# Minibinder design against prophage minor tail protein Z

The target is prophage minor tail protein Z (GPZ) from Marinobacter.

Target sequence: MSDPTVRIDPASLRDTLNLLAAYRQGSQKALYRSINLGAKKGRKAAVDGMAQKANLTKKRIREKTSVYFTSLSGMSAKVVIKGGSTPLIHFGARQTKKGVTFKLWKDEGRERYRHSFIAKLGTGGTKGVYERDIGSPQYDGRTPLRAKSGPAVPVIYQKTPGLAQKAEETAAEAMLKELDRQVGLINRGLL

Starting binder sequence: DDDDRDSERYRRFVRRFRRSFRRLARRLDRRGLEDDFQAVLNADDDDFFEVYDELIEAVEELLE

The two are predicted to dock like this:
Amino acid sequence: MSDPTVRIDPASLRDTLNLLAAYRQGSQKALYRSINLGAKKGRKAAVDGMAQKANLTKKRIREKTSVYFTSLSGMSAKVVIKGGSTPLIHFGARQTKKGVTFKLWKDEGRERYRHSFIAKLGTGGTKGVYERDIGSPQYDGRTPLRAKSGPAVPVIYQKTPGLAQKAEETAAEAMLKELDRQVGLINRGLL
Amino acid sequence: DDDDRDSERYRRFVRRFRRSFRRLARRLDRRGLEDDFQAVLNADDDDFFEVYDELIEAVEELLE
């Protein structure tokens, strides 16, 4: 119900309504864009930190690293690291006469599995590190084989000191910086 | 803890929009809506967009 002492031109009121509505829609878009950028920057920080700790490529780490929006007004992004054990072949595995050597952590020395070997199994298969599964009830002196693995990416993340906090802080600061930029664009576009 | 951080990040977001809204409001004809505009400017950070949407409703009512 309008205030009877107010006499605003209806065209001016419609312009005000349109501008307020456009600004509101712009604020929602700014939020989503800022959260997405923050999430991407946080993901990069997490991947970079894990790659500095583990002897595993950024590509393989990134494949297990995801970013999700939270439900609190879409304001927080969460970096989630998923995946099972990573095949040992991806940790610099090399065949030797005395088994397979590999390097799990960049700040530690190479390790050896004396009874392992590198092989391709099946058609179109990739190389893996295997050993004979002597404990299997089906073991016949040659097969079955078991694949050897290094740490899963979530384990690498957990073992990288301070990285979770750093990645989340990087995401938040990138989000707020992008938000300031987006608000500036809204102001220039509407005013 | 993490919930407190998320709430503070949201409040920072709102404060940026409140500042921008203040500049927008100064350029608009606010006659008959002065209290509605002021309510948005004074809204608690957690209620800012709810109160903003009430301003939009107030303008819609004047157009009827």

All structures and changes in binding described here are computed predictions, not experimental observations.

## 1. R12Q

R12, in the binder's first helix, rests against target L176. The R12Q mutant is predicted to bring neither gain nor loss, so the starting design stays. Glutamine keeps the contact, which suggests that it depends on the side chain's carbon atoms more than its charge.

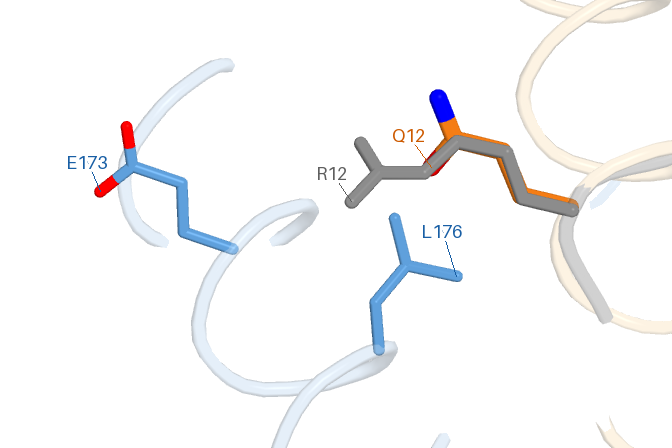
R12Q beside target E173 and L176, with the old side chain in gray, the new one in orange and target residues in blue. These views use one predicted model apiece and draw its polar contacts as dashes; only those that persist from model to model count as bonds in the text.

## 2. R31Y

R31 lies in a binder loop and touches target I8. R31Y is predicted to weaken binding and is dropped. The tyrosine reaches target I8, S12, L13 and T16, with hydrogen bonds to S12 and the backbone of L13. These added contacts do not explain the loss.

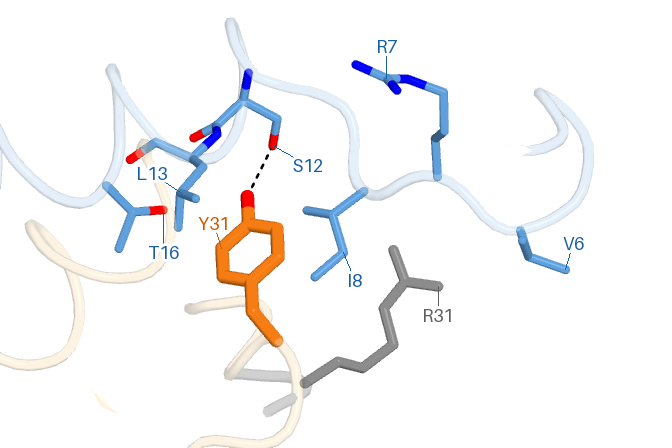
R31Y with target V6, R7, I8, S12, L13 and T16.

## 3. S20Q

Binder S20, in the first helix, lies against target Y23 and hydrogen-bonds to both Y23 and N187. After S20Q, predicted affinity is on a par with the best design so far, and serine stays. Glutamine keeps the bond to N187, loses the one to Y23 and reaches target V183. The extra nonpolar contact may offset the lost bond.

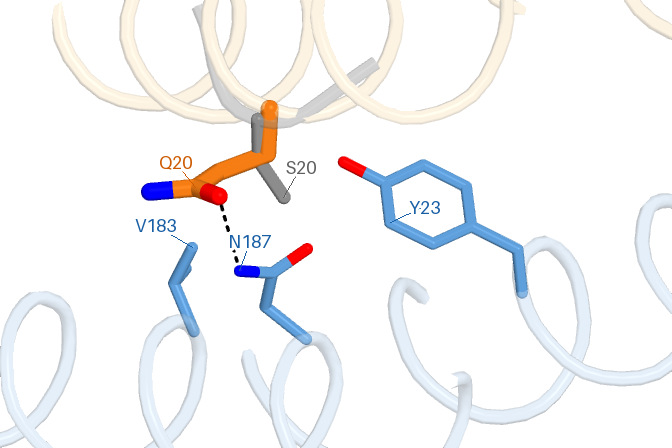
S20Q with target Y23, V183 and N187.

## 4. Y10D

Y10, in the binder's first helix, leans on target S73 and M75. The binder bearing Y10D is predicted to hold the target as well as the best design so far, and the mutation is not kept. Aspartate makes no lasting contact, and binder D6 loses its hydrogen bond to target S76. This patch appears dispensable, though new contacts elsewhere, such as binder L28 with target L19, may compensate.

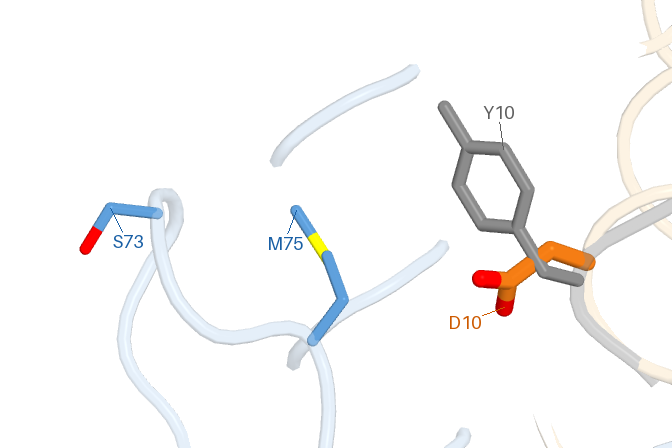
Y10D with target S73 and M75.

## 5. R9F and S20I

In the binder's first helix, R9 touches target A172 and M175, while S20 hydrogen-bonds to target Y23 and N187. Compared with the best design so far, this mutant shows a gain in predicted affinity, and both mutations are carried forward.

F9 settles among target L31, I35, M175, L176 and L179, a hydrophobic pocket that should suit an aromatic ring better than a charged group. I20 gives up the hydrogen bonds and lies against target Y23, V183, I186 and N187. Burying nonpolar surface is the likely benefit, but the credit cannot be divided between the mutations.

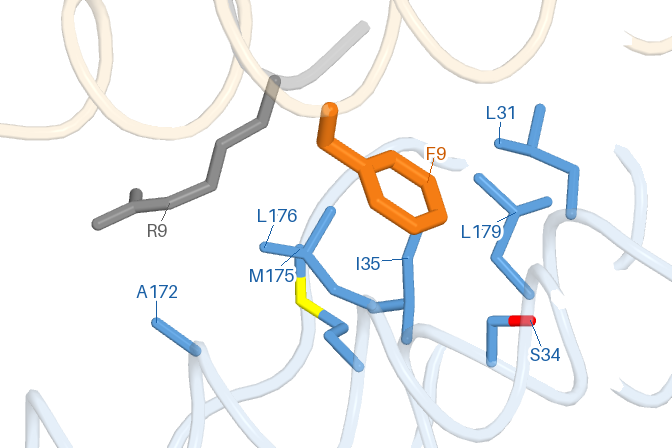
R9F with target L31, I35, M175, L176 and L179.

## 6. F13L, I20E and Y52F

In the binder's first helix, F13 contacts target S27, L31 and L179, and I20 covers the patch around target V183. Y52, in the third helix, touches target L20 and R24 and hydrogen-bonds to the L20 backbone. This mutant is predicted to bind worse and is dropped.

L13 on the binder no longer reaches target S27. E20 hydrogen-bonds to target N187 but loses I186 and puts a charge beside V183. F52 loses the backbone bond and gains contact with target Y23. Poorer nonpolar packing at binder positions 13 and 20 is a plausible cause, though no mutation is isolated.

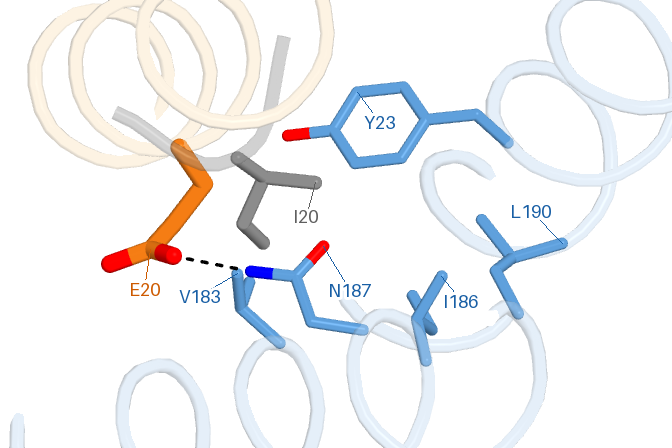
I20E with target Y23, V183, I186 and N187.

## 7. F13N and L28N

Binder F13 sits against target S27, L31 and L179, and L28, in a binder loop, touches target T16. Together, F13N and L28N are predicted to weaken binding severely, and both are discarded. The mutant cannot be placed reliably on the target, so its contacts are unknown. Two hydrophobic side chains become smaller and polar, which probably removes packing that holds the binder in position.

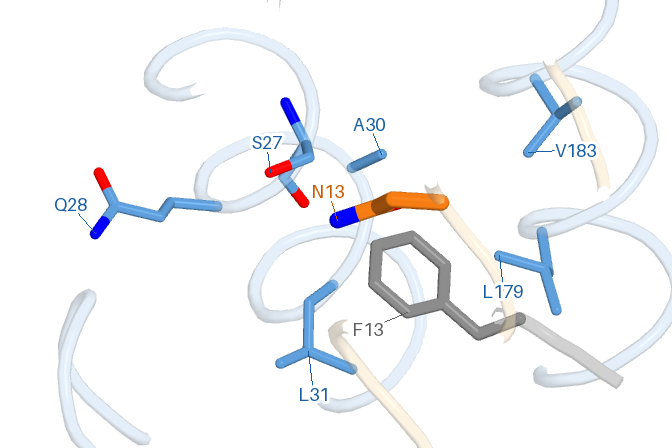
F13N laid onto the earlier design's pose, with target S27, A30, L31, L179 and V183.

## 8. F13Y, Y52R and V59P

Binder F13 contacts target S27, L31 and L179. In the binder's third helix, Y52 meets target L20 and R24, and V59 touches target L17. After these mutations, predicted affinity falls far below that of the best design so far, and none is kept.

The bound arrangement is too uncertain to read. Each mutation has a possible cost: Y13 brings a hydroxyl into a largely nonpolar site, R52 places a positive charge near target R24, and proline tends to break a helix.

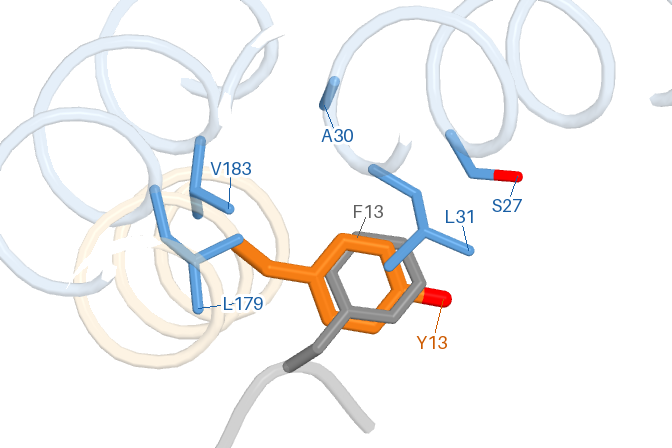
F13Y laid onto the earlier design's pose, with target S27, A30, L31, L179 and V183.

## 9. F9R, I20S and L62E

Binder F9 fills the pocket around target M175, I20 covers the V183 patch, and L62, in the third helix, touches target L13. The binder bearing F9R, I20S and L62E is predicted to stick less well than the best design so far and is set aside.

R9 contacts only target A172, S20 returns to hydrogen-bonding with target Y23 and N187, and E62 merely grazes target L13. The result fits a preference for nonpolar side chains at these sites, without showing which matters most.

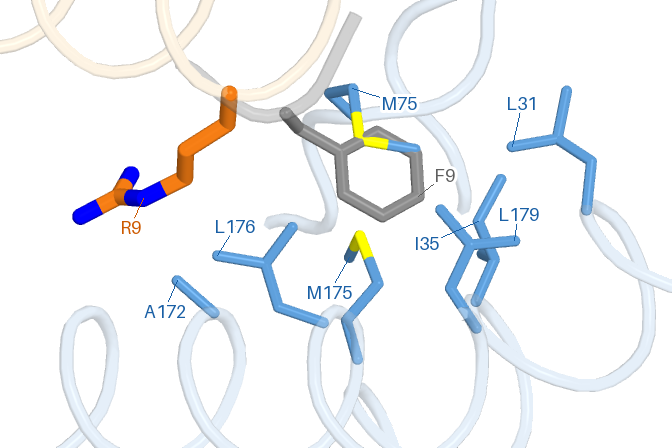
F9R with target L31, I35, A172, M175, L176 and L179.

## 10. Q38E

Q38, in the binder's second helix, has no regular contact with the target. Against the best design so far, Q38E shows essentially no change in predicted affinity and is not kept. Glutamate also stays clear of the target, which probably explains why its charge matters little.

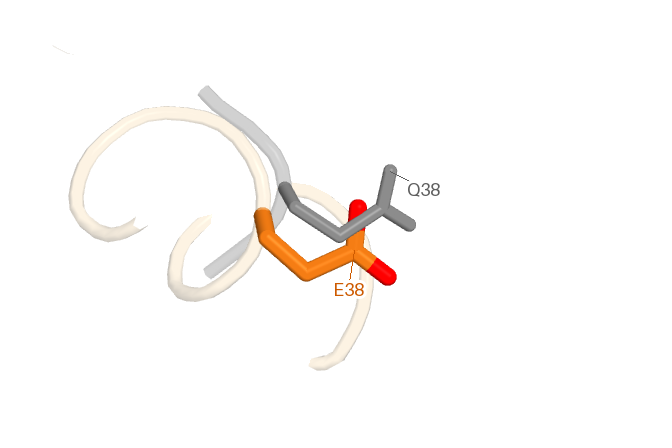
Q38E, with no target residue near enough to be drawn.

## 11. R5K, I20R and D53N

In the binder's first helix, R5 makes no lasting contact and I20 lies against target Y23, V183, I186 and N187. D53, in the third helix, forms a salt bridge with target R24. This mutant is dropped, as it is predicted to bind worse.

K5 gains a salt bridge with target E168, but R20 loses target Y23 and I186, and N53 holds target R24 by a neutral hydrogen bond. The last two changes may outweigh the new charge pair.

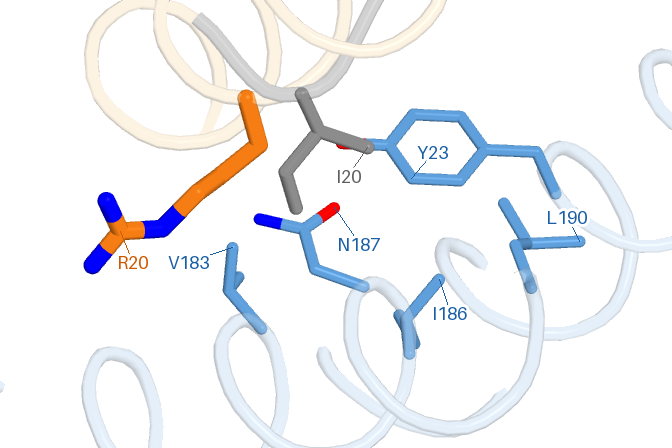
I20R with target Y23, V183, I186 and N187.

## 12. R23K and R31E

Binder R23, in the first helix, hydrogen-bonds to target N187, while binder R31 only brushes target V6 and I8. R23K with R31E leaves predicted binding about where it is, and neither is kept. K23 shifts to target L190, and E31 touches target V6 and hydrogen-bonds to the R7 backbone. These look like even trades at the edge of the interface.

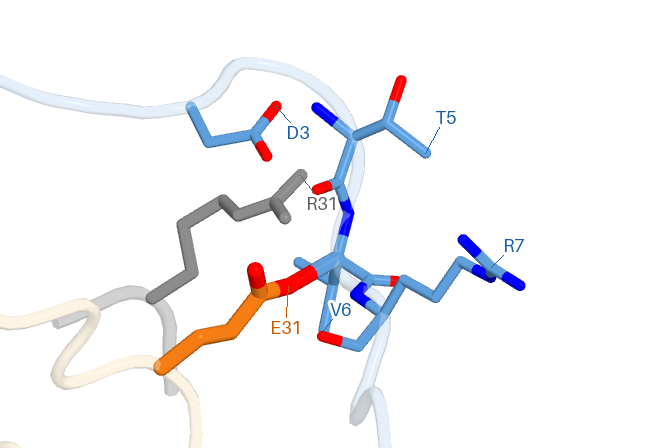
R31E with target D3, T5, V6 and R7.

## 13. E60R

E60, in the binder's third helix, rests on target L17. After E60R, the binder is expected to match the best design so far in affinity, and glutamate stays. Arginine keeps the contact despite the reversed charge, probably because either side chain can lay its carbon stem against the leucine.

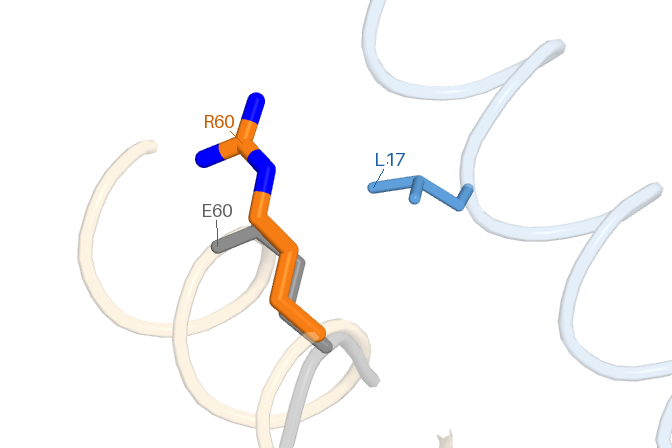
E60R with target L17.

## 14. N42D

N42 sits in the binder's second helix, out of steady reach of the target. The binder bearing N42D is predicted to stick as well as the best design so far, which is left unchanged. Aspartate finds no partner either, consistent with this position lying outside the interface.

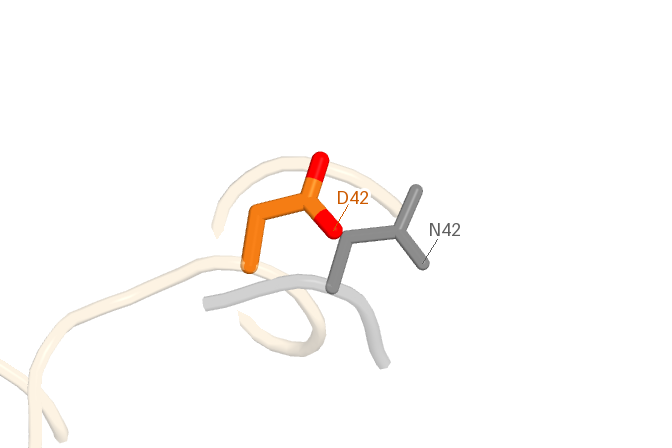
N42D, with no target residue near enough to be drawn.

## 15. R16H

R16, in the binder's first helix, forms a salt bridge with target D180 and touches V183. Compared with the best design so far, R16H shows a gain in predicted affinity and is carried forward.

Histidine hydrogen-bonds to target D180 and lies against L179 and V183. Neighboring binder F17 gains target G26, A30 and I186 while losing Y23, and binder I20 loses V183. The compact ring may help by combining polar and nonpolar contacts, or by letting F17 settle differently.

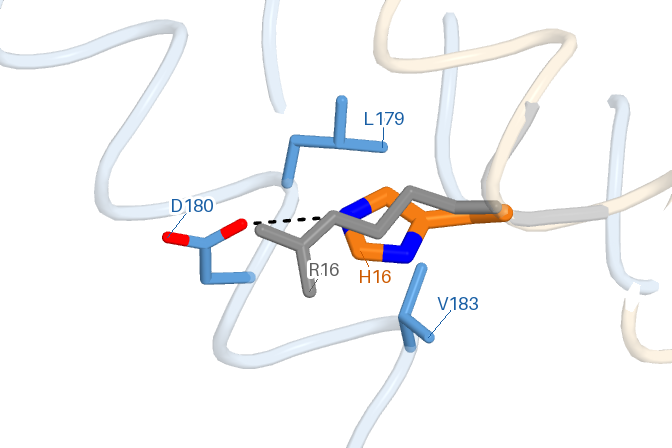
R16H with target L179, D180 and V183.

## 16. F9R, I20G and Y52F

Binder F9 contacts target L31, S34, M175, L176 and L179, and I20 rests on target Y23. Binder Y52 touches target L20 and R24 and hydrogen-bonds to the L20 backbone. This mutant is predicted to bind worse and is dropped.

R9 retains only target M175, and G20, with no side chain, scarcely reaches target Y23 and N187. F52 again trades its hydrogen bond for contact with target Y23. As in mutant 9, losing F9 and I20 together is a likely cause, and glycine may also loosen the helix.

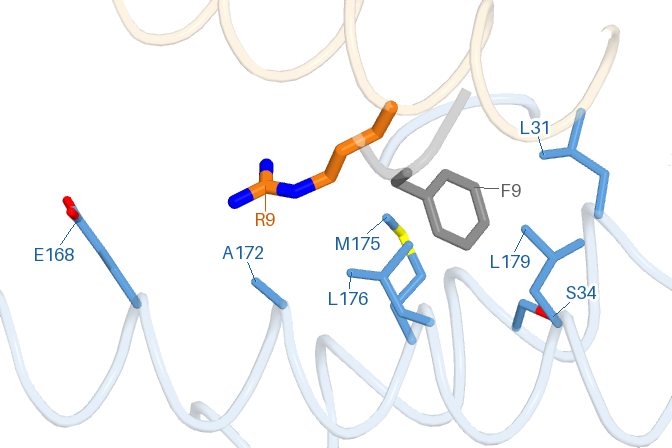
F9R with target L31, S34, M175, L176 and L179.

## 17. L33F and I56R

L33, in a binder loop, grazes target L13, and I56, in the third helix, lies against target L20 and R24. L33F with I56R leaves predicted binding essentially as it is, and neither is kept. F33 makes fuller contact with target I8 and L13, while R56 only skims target L17, L20 and A21. A gain at one site may cancel a loss at the other.

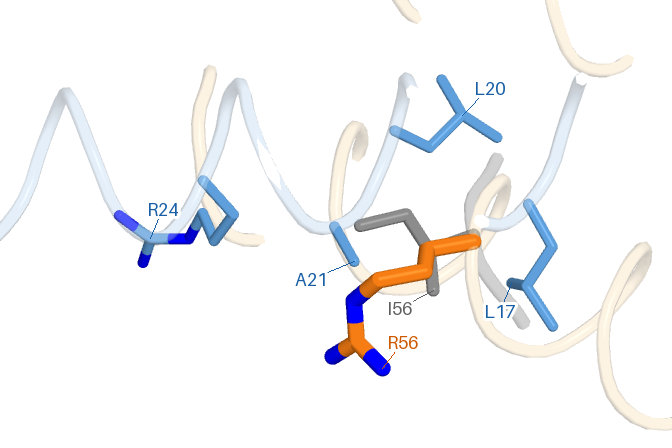
I56R with target L17, L20, A21 and R24.

## 18. H16R, A25R and Y52F

Binder H16 touches target L179 and V183 and hydrogen-bonds to D180. A25, in the same helix, makes no lasting contact, and binder Y52 meets target L20 and R24, with its hydrogen bond to the L20 backbone. After these mutations, the binder shows a predicted gain in affinity over the best design so far, and all three are kept.

R16 restores the salt bridge with target D180, and R25 stays clear of the target. F52 loses the backbone bond but adds target Y23, which binder F17 also regains. Better aromatic packing around Y23 may explain the gain, and would suggest that the losses in mutants 6 and 16 stem from the mutations accompanying Y52F. Since R16H helps on its own, the gain should not be credited to its reversal.

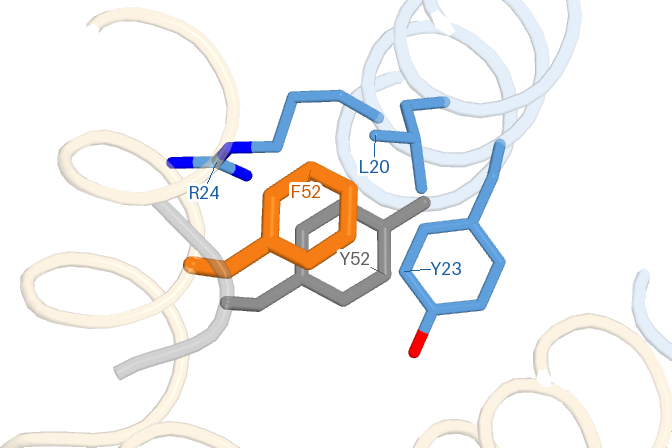
Y52F with target L20, Y23 and R24.

## The final design

Mutant 18 is the best overall. It differs from the start by R9F, S20I, A25R and Y52F, and is predicted to bind far better, with a confidently modelled interface.

Final binder sequence: DDDDRDSEFYRRFVRRFRRIFRRLRRRLDRRGLEDDFQAVLNADDDDFFEVFDELIEAVEELLE

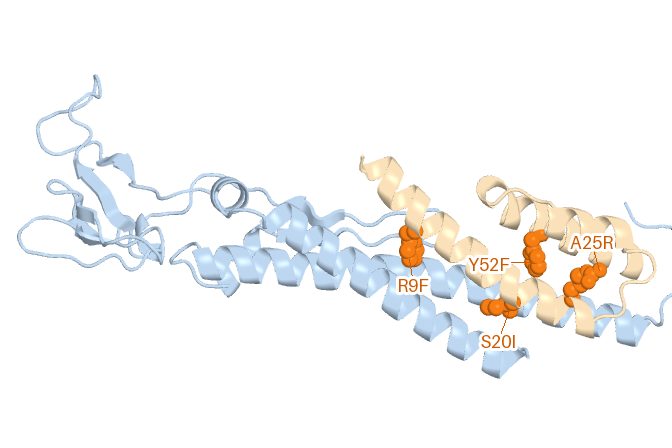
The final complex, with the target in pale blue, the binder in pale orange and side chains that differ from the start as orange spheres.

## What the predictions favor

The predictions favor a hydrophobic face along the binder's first helix. F9 fills the target pocket around M175, L176 and L179, F13 lies against target L31 and L179, and F17 and I20 sit between target Y23, V183 and I186. Every mutant that replaces F9, F13 or I20 fares worse, though always alongside other mutations. Keep aromatic rings at 9, 13 and 17 and a branched nonpolar side chain at 20, and avoid charged or very small replacements.

The binder's third helix supplies the other main surface. An aromatic residue at 52 meets target L20, Y23 and R24 and does not appear to need a hydroxyl. Binder L55, I56, V59, L62 and L63 cover the target's stripe of L13, L17 and L20, helped by L28 from the loop. This face is best kept largely nonpolar and free of proline.

Around these patches, the final model pairs binder R5 with target E168, D53 with target R24, and R16 with target D180, where histidine is also favored. Binder positions 10, 12, 38, 42 and 60 tolerate the single mutations tried. Extra contacts are not enough in themselves: tyrosine at binder position 31 adds hydrogen bonds yet lowers predicted affinity.